Designing a minibinder against a bacterial SnoaL-like protein

Our target is a bacterial SnoaL-like domain-containing protein, possibly just one domain of it. The site spans several loops, the neighboring strands and part of a helix.

Here is the target: MSVETVAKRLVALCREGKYEEAQKELYSKDAESIEPDGLPPGALGNVKGLDAIFEKGKKFQESIEQVHGGEISDPIVAGNWFSCIMTLDVTMKQYGRVNMSEVCVYHVNKDGKIDKEQFFYDVG

And here is our starting binder, 94 residues long: GKKLSIKEYAKEFFKEARELFEEVKREKGLSEEEAERLADEAAKKFRKILRRMAKQYKISLKEALAEIIEQAGGPVPRGPAGREVMRAIKKLLE

Predicted starting complex, target first:
């Protein structure tokens, strides 16, 4: 699959809330998932491997009490990389109602699989 | 004071975090000085809770904070509204 096709497919699945399906379909087994520097101790950090990425996503979903809304931008593609902006209006079980926003960046390997996801957001 | 479980300490901590978060949401256009003041005040409240927990469980403040964040599953608020809560959390370790 081309990088553009991978990017459009990822965004389409995520817009439907099918995050785990997107990972199963589009990610390499050894994919890396990277968070910003400066997170507090105990926060979900960097992981490697698809099983660890599933667990990080599961922990994120379990932290959410209710989804009020969200948007995912169309992807922007350059070479073997694509990015999108994700926003969520949610009630977190512990923090209350928050409006989240982040830039998501993805690398596609020569086999047409995502082997790196990296998230950028303000951490104080 | 009363001995609390880890979940009960986390509940007290997140009550204070939610209060800071709601205050930040009500105050559009916070100056850097105002944001710093709010973070300092919240950090004092967080530290009081964490010191009690740390003393009871014979752990460091950093270890107590890690355990509390893990009680939320690890995720933290992301984006502009969460920045001041995260600022306050970082200050308590200074």
């Amino acid at each position: 699959m081309s990088v553009e096709t991978v990017a459009k497919r990822l965004v389409a699945l995520c817009r439907e809330g099918k995050y785990e399906e997107a990972q199963k379909e589009l990610y390499s087994k050894d994919a890396e998932s990277i968070e910003p520097d400066g997170l507090p101790p105990g926060a979900l950090g960097n992981v490697k491997g698809l099983d660890a990425i599933f667990e990080k996503g599961k922990k994120f979903q379990e932290s959410i009490e209710q989804v009020h809304g969200g948007e995912i931008s169309d992807p922007i593609v350059a070479g073997n990389w694509f990015s999108c902006i994700m926003t969520l209006d949610v009630t977190m079980k512990q923090y209350g109602r928050v409006n989240m926003s982040e830039v998501c960046v993805y690398h596609v390997n020569k086999d047409g699989k995502i082997d790196k996801e990296q998230f950028f957001y303000d951490v104080g | 004071g009363k001995k609390l479980s880890i979940k009960e300490y986390a509940k007290e901590f997140f009550k204070e975090a939610r209060e800071l978060f709601e205050e930040v949401k009500r105050e559009k256009g916070l100056s850097e000085e105002e944001a710093e003041r709010l973070a300092d005040e919240a950090a004092k409240k967080f530290r009081k809770i964490l010191r009690r927990m740390a003393k009871q469980y014979k752990i460091s403040l950093k270890e107590a904070l890690a355990e509390i964040i893990e009680q939320a599953g690890g995720p933290v608020p992301r984006g502009p509204a969460g920045r001041e809560v995260m600022r306050a959390i970082k200050k308590l370790l200074e």

On the target, keep an eye on the loop from P40 to L44, the helix bearing F60 and S63, the stretch from M92 to E102, and the tail from Y121 to G124. The binder meets them with helices 1, 3 and 4 and the loop between the last two. All structures here are computed, so every effect on binding is a prediction drawn from them, not a measurement. Each round starts from the best design so far and is compared with it.

1. We begin with P75V+V76F in the binder's loop, where P75 lies against target L44, F60 and S63, and V76 against target P40. The pair is expected to enhance affinity, and we keep it. V75 trades target L44 for M92 and makes a backbone hydrogen bond to target Y95, while F76 stays on P40. The loop may now sit more snugly, though we cannot credit either substitution alone.

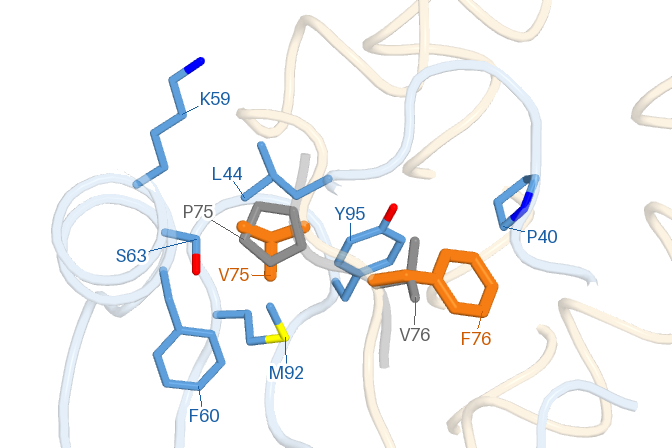
P75V+V76F near target P40, F60, S63, M92 and Y95, with old side chains gray, new ones orange and target residues blue. Each close-up shows one of several predicted models, with close polar atoms joined by dashes; some don't hold up in repeat predictions, and the text doesn't count them.

2. Next comes R78Y+R83K. In the loop, R78 forms salt bridges with target E35 and E102, while R83 in helix 4 grazes the target's tail. Predicted affinity is about the same, so both arginines stay. Y78 lies along target M100 to E102 and Y121, hydrogen bonding to E102, and K83 meets target D122. These contacts may offset the lost salt bridges.

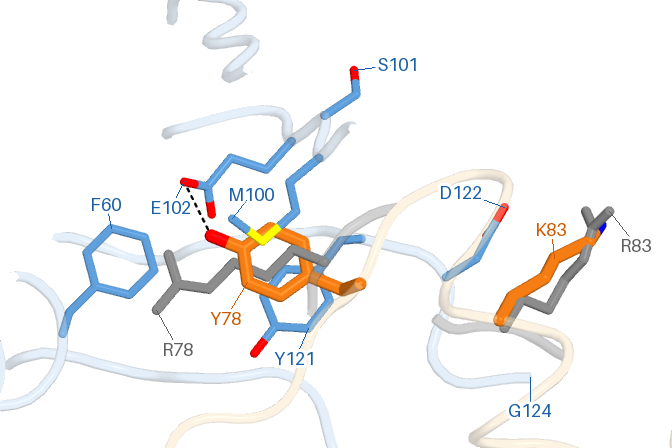
R78Y+R83K beside target M100, E102, Y121 and D122.

3. G79L changes a loop glycine that only brushes target S101, Y121 and D122. By the model, this design is less likely to bind, and we drop it. Leucine reaches S101 and D122, but binder F21 loses target V98 and binder P77 loses target M92. Making room for a side chain probably disturbs the fit elsewhere.

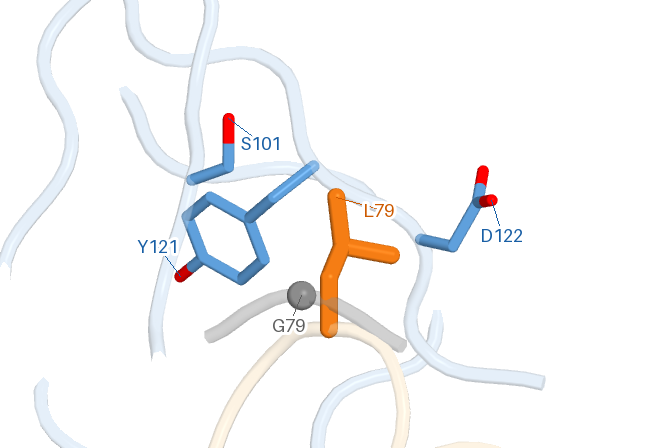
G79L with target S101, Y121 and D122.

4. K48P sits in helix 2, where the lysine has no lasting contact with the target. The result is expected to be a stronger binder, so P48 is carried forward. The proline makes no steady contact either, and the interface does not explain the gain. Proline often bends helices, so an indirect effect on the binder's shape is possible.

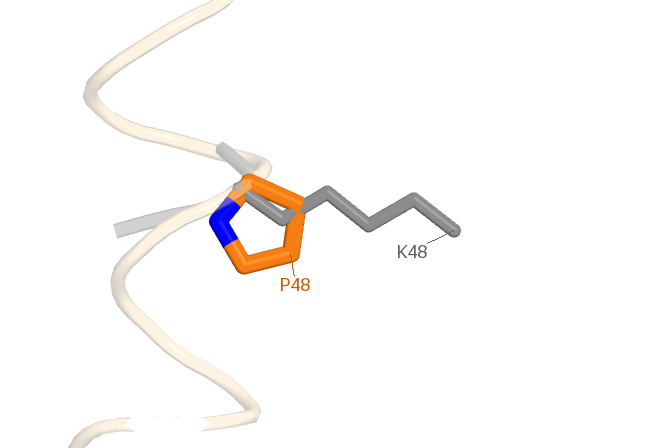
K48P, with no target residue near enough to draw.

5. Back in the loop, P77E replaces a proline resting on target M92 and Y95. This is expected to reduce affinity sharply, and the proline stays. Glutamate touches target Y95 and V98 but gives up M92. Most likely a charge suits this nonpolar patch poorly, and the loop also misses proline's rigidity.

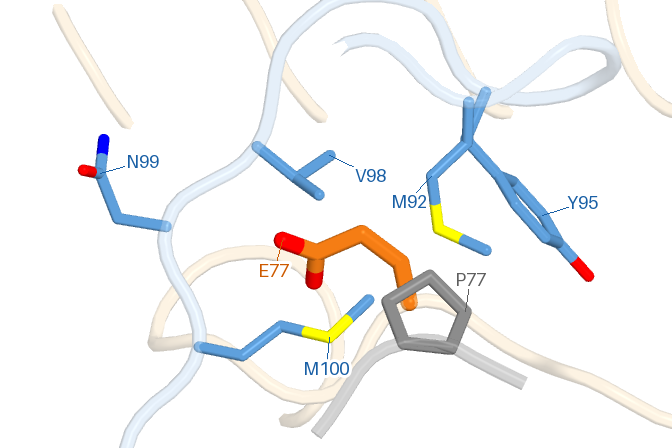
P77E among target M92, Y95 and V98.

6. Now consider F14T+G79Y. F14 in helix 1 leans on target Q94 and Y95, and G79 skims target S101 and D122. We get what is expected to be a much weaker binder, and set it aside. Y79 gains a backbone hydrogen bond with S101, but T14 loses Y95, and binder R18 loses its hydrogen bond to Q94. Removing one ring and crowding the loop with another could both contribute.

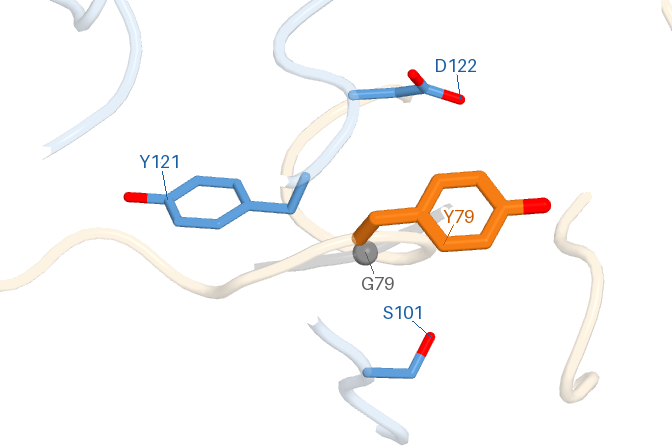
G79Y next to target S101, Y121 and D122.

7. Q56E alters a helix 2 glutamine that does not engage the target. Expected affinity hardly moves, so we retain Q56. The glutamate finds no target partner either, which is presumably why its charge matters little.

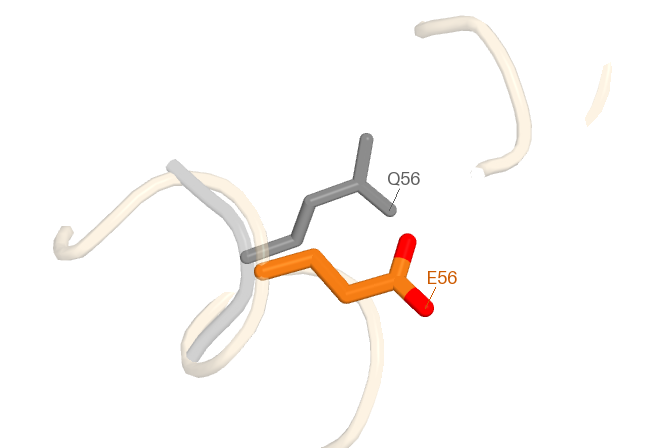
Q56E, with no target residue in range.

8. With I59L, we change a binder loop residue that has no regular target partner. The model finds binding about equally likely, and the isoleucine remains. Leucine also stays off the target, and although binder K90 gains a hydrogen bond to target V123, this looks like a neutral exchange of similar side chains.

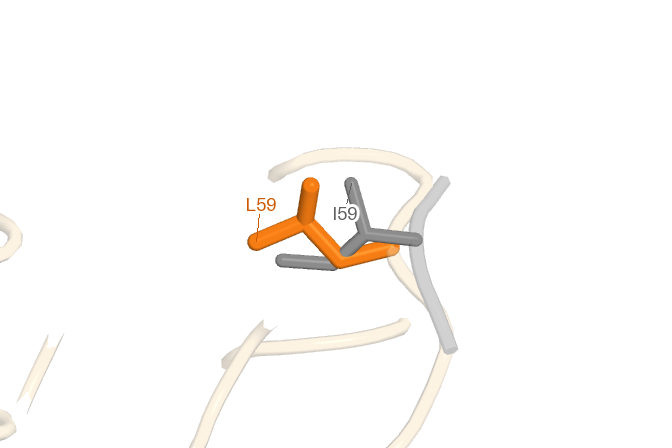
I59L, too far from the target for any of its residues to appear.

9. F14E+R18L takes us to helix 1. F14 touches target Q94 and Y95, while R18 runs along target Q94 to G96 and hydrogen bonds to the Q94 backbone. Binding becomes far less likely, by the model, and we discard the pair. E14 keeps only Q94, and L18 scarcely reaches the target. Losing the aromatic packing, the hydrogen bond or both could be responsible.

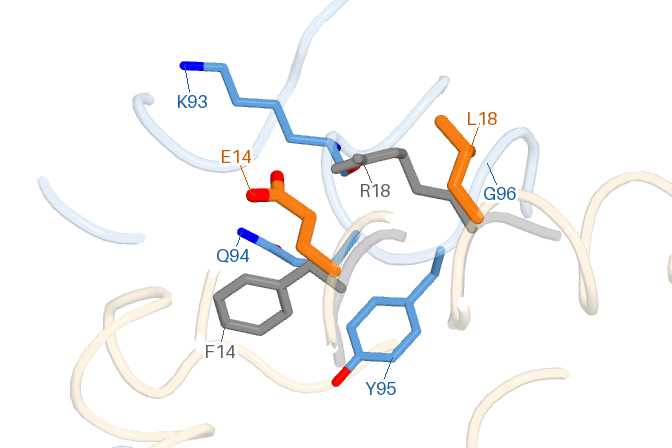
F14E+R18L near target K93, Q94, Y95 and G96, with the old binder laid onto the new pose.

10. In helix 3, A66S changes an alanine that sits against target P41. Predicted binding is essentially unchanged, so alanine stays. Serine keeps that contact and adds a hydrogen bond to the backbone of target G42, which perhaps only replaces a bond to water.

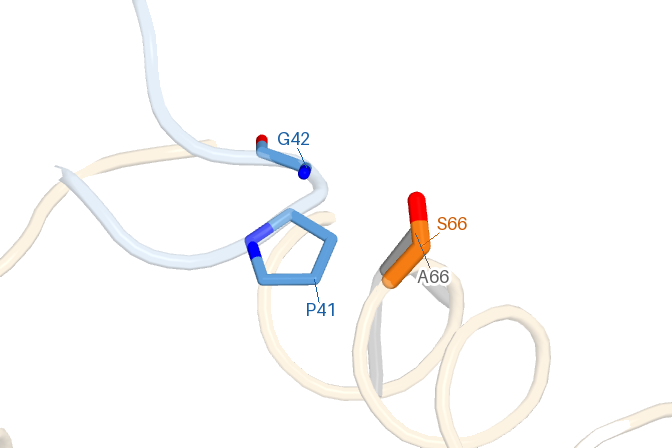
A66S beside target P41 and G42.

11. F21I replaces a helix 1 ring that contacts target Y95 and V98. It is expected to enhance affinity greatly, and joins the best design so far. Isoleucine keeps both partners, while binder A17 now reaches Y95 and binder K25 hydrogen bonds to the backbone of target R97. The smaller, branched side chain seems to let the helix settle closer.

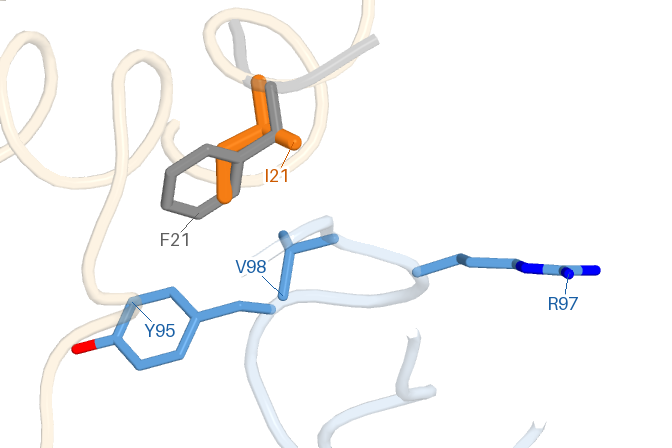
F21I with target Y95, R97 and V98.

12. Then we have I21R+F76V, where I21 touches target Y95 and V98, and F76 covers target P40 and A43. This is expected to be a far weaker binder, and we keep neither change. R21 bonds to the backbone of target R97 but leaves Y95, and binder K25 loses its own bond to R97. V76 no longer reaches A43. Thinner nonpolar packing at either position may be the cause.

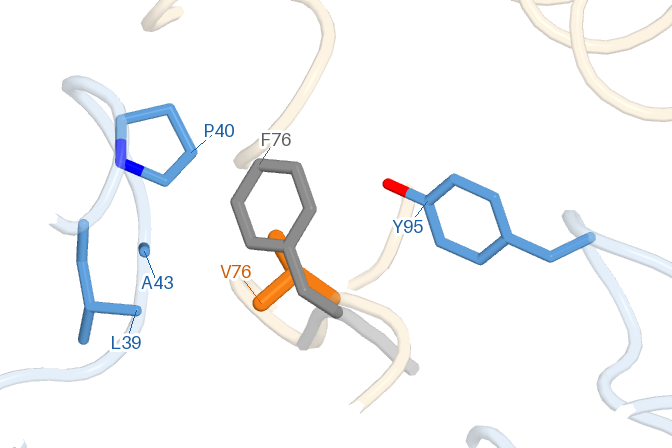
F76V near target P40 and A43.

13. In L65P+K90E, the helix 3 leucine rests on target P41, and the helix 4 lysine hydrogen bonds to the backbones of target G38, V123 and G124. The pair is expected to reduce affinity severely and is dropped. Neither new residue holds a contact, and the binder shifts on the target. Proline may distort the helix, and glutamate cannot donate lysine's hydrogen bonds, but we cannot separate these effects.

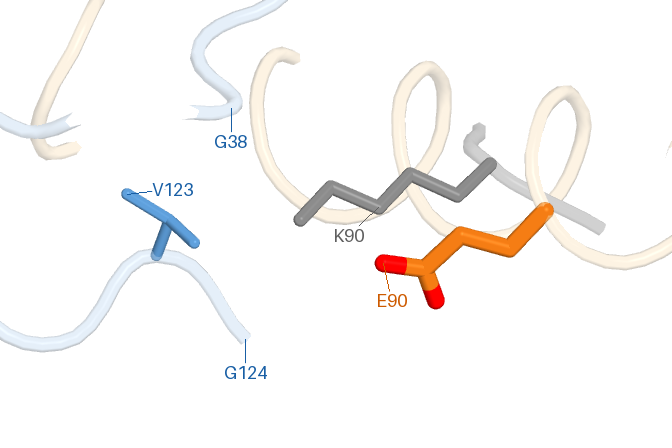
K90E with target G38, V123 and G124.

14. K25L swaps the helix 1 lysine that bonds to the backbone of target R97. By the model, binding is less likely, so lysine stays. Leucine only grazes R97, and binder P77 slips off target M92 and V98. The hydrogen bond plausibly helps align the binder along this strand.

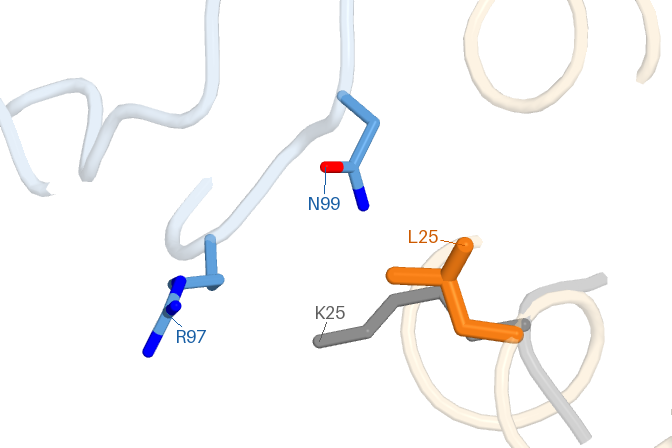
K25L beside target R97 and N99.

15. What about F76A, at the loop ring covering target P40 and A43? It is expected to reduce affinity, and we keep phenylalanine. Alanine holds P40 but loses A43, while binder P77 and R78 give up contacts of their own. The ring appears to brace the loop as well as cover the target.

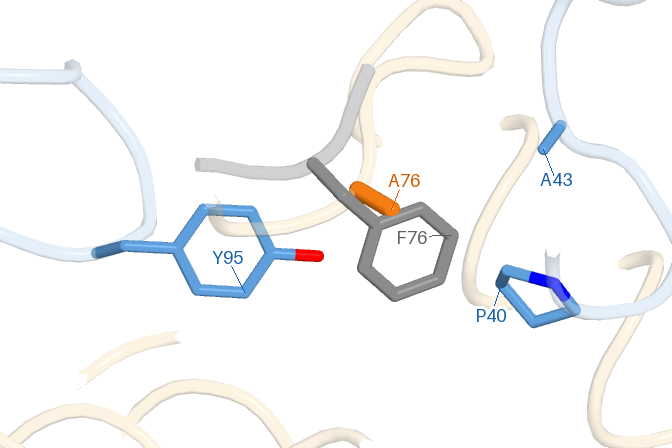
F76A with target P40, A43 and Y95.

16. A17E+E70D changes a helix 1 alanine lying against target Y95 and a helix 3 glutamate just brushing target G42. The model makes this design much less likely to bind, so we leave it. E17 still meets Y95 and D70 still brushes G42, so the contacts explain little. A larger, charged group beside the tyrosine is a reasonable suspect, but it is not tested alone.

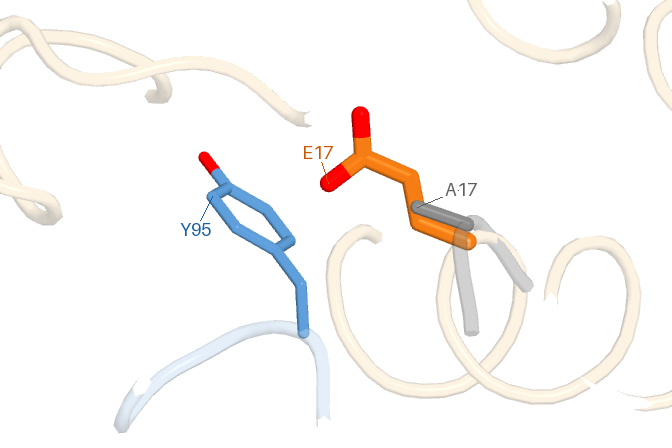
A17E against target Y95.

17. G74L replaces a loop glycine whose backbone hydrogen bonds with that of target L44. A much weaker binder is expected, and glycine stays. Leucine keeps the bond and adds packing on target G42 to L44, yet binder V75 loses its bond to target Y95. The loop may need a backbone shape that glycine adopts most easily.

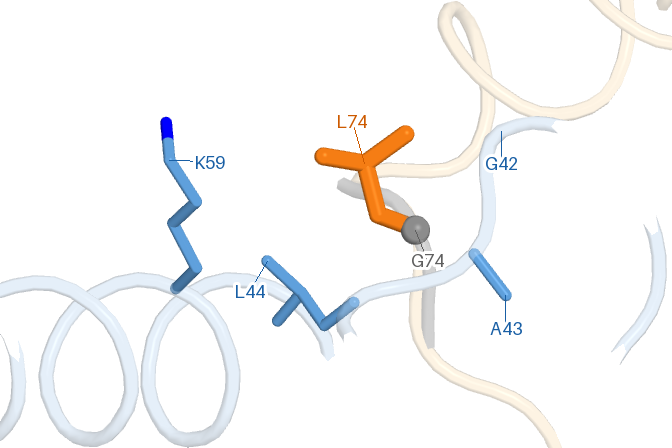
G74L near target G42, A43 and L44.

18. G74N changes that same glycine opposite target L44. It is expected to reduce affinity, and is not kept. Asparagine preserves the backbone bond and adds hydrogen bonds to target G42 and K59, but binder P77 loses target M92 and V98. With polar and nonpolar replacements both disfavored, the likely problem is having a side chain here at all.

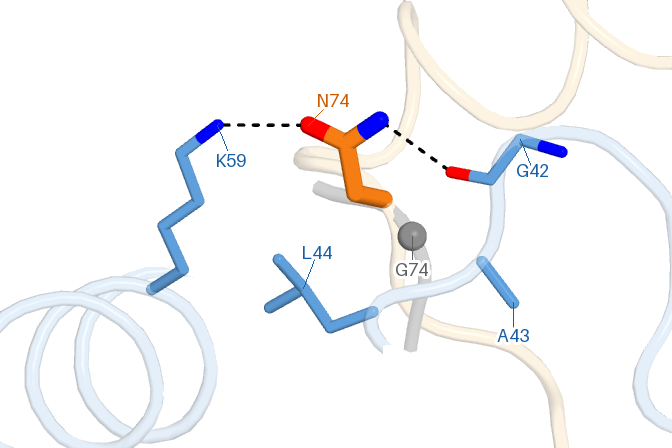
G74N near target G42, L44 and K59.

19. A66M lengthens the helix 3 side chain that touches target P41. Expected affinity stays level, and alanine remains. Methionine reaches target G42 too, while binder V75 loses its bond to target Y95. As with serine, the position seems to tolerate change without gaining from it.

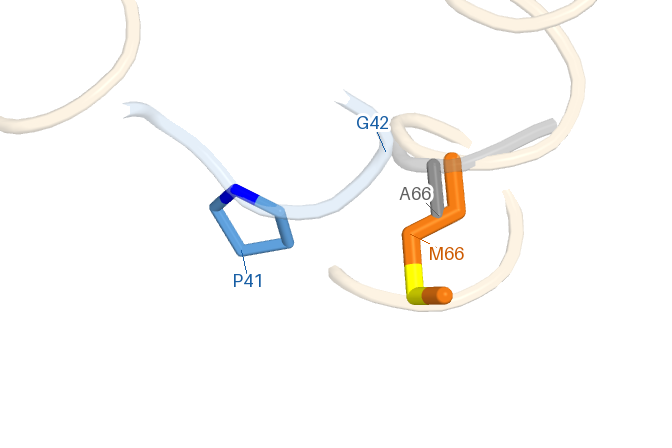
A66M beside target P41 and G42.

The best design overall carries K48P+P75V+V76F together with F21I. It is expected to be a much stronger binder than the starting design, and its interface is predicted with confidence.

Here is its sequence: GKKLSIKEYAKEFFKEARELIEEVKREKGLSEEEAERLADEAAKKFRPILRRMAKQYKISLKEALAEIIEQAGGVFPRGPAGREVMRAIKKLLE

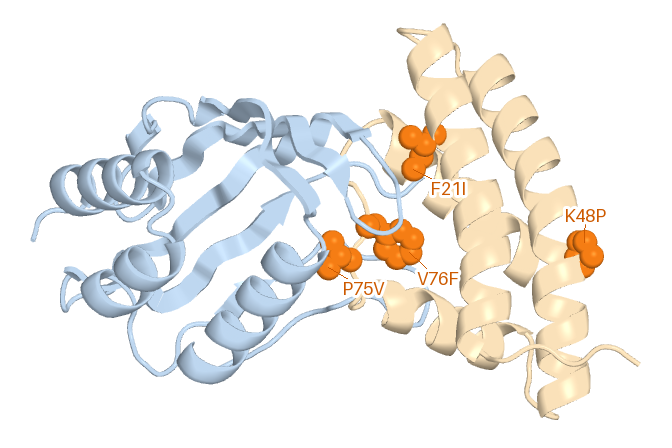
The final complex, with the target pale blue, the binder pale orange and the side chains that differ from the start as orange spheres.

So what does this target want? Around target Y95 and V98, the predictions favor a closely fitting nonpolar face on helix 1: F14, a small A17 and, most clearly, isoleucine over phenylalanine at 21. They favor keeping the binder's long hydrogen bond donors, R18, K25 and K90, which reach the target's backbone, though only K25 is tested alone. Binder L65, M86, I89 and L93 supply nonpolar cover for target P40 and P41.

In the binder's loop, the predictions favor glycine at 74 and 79, valine and phenylalanine together at 75 and 76, and proline at 77, with R78 pairing with target E102. They also favor binder P48, for reasons the contacts leave open. They argue against side chains on those glycines, against shrinking F76, and against charge facing the target's Y95 patch, most directly at binder position 77. Added contacts alone do not promise better predicted affinity, especially when they unseat their neighbors.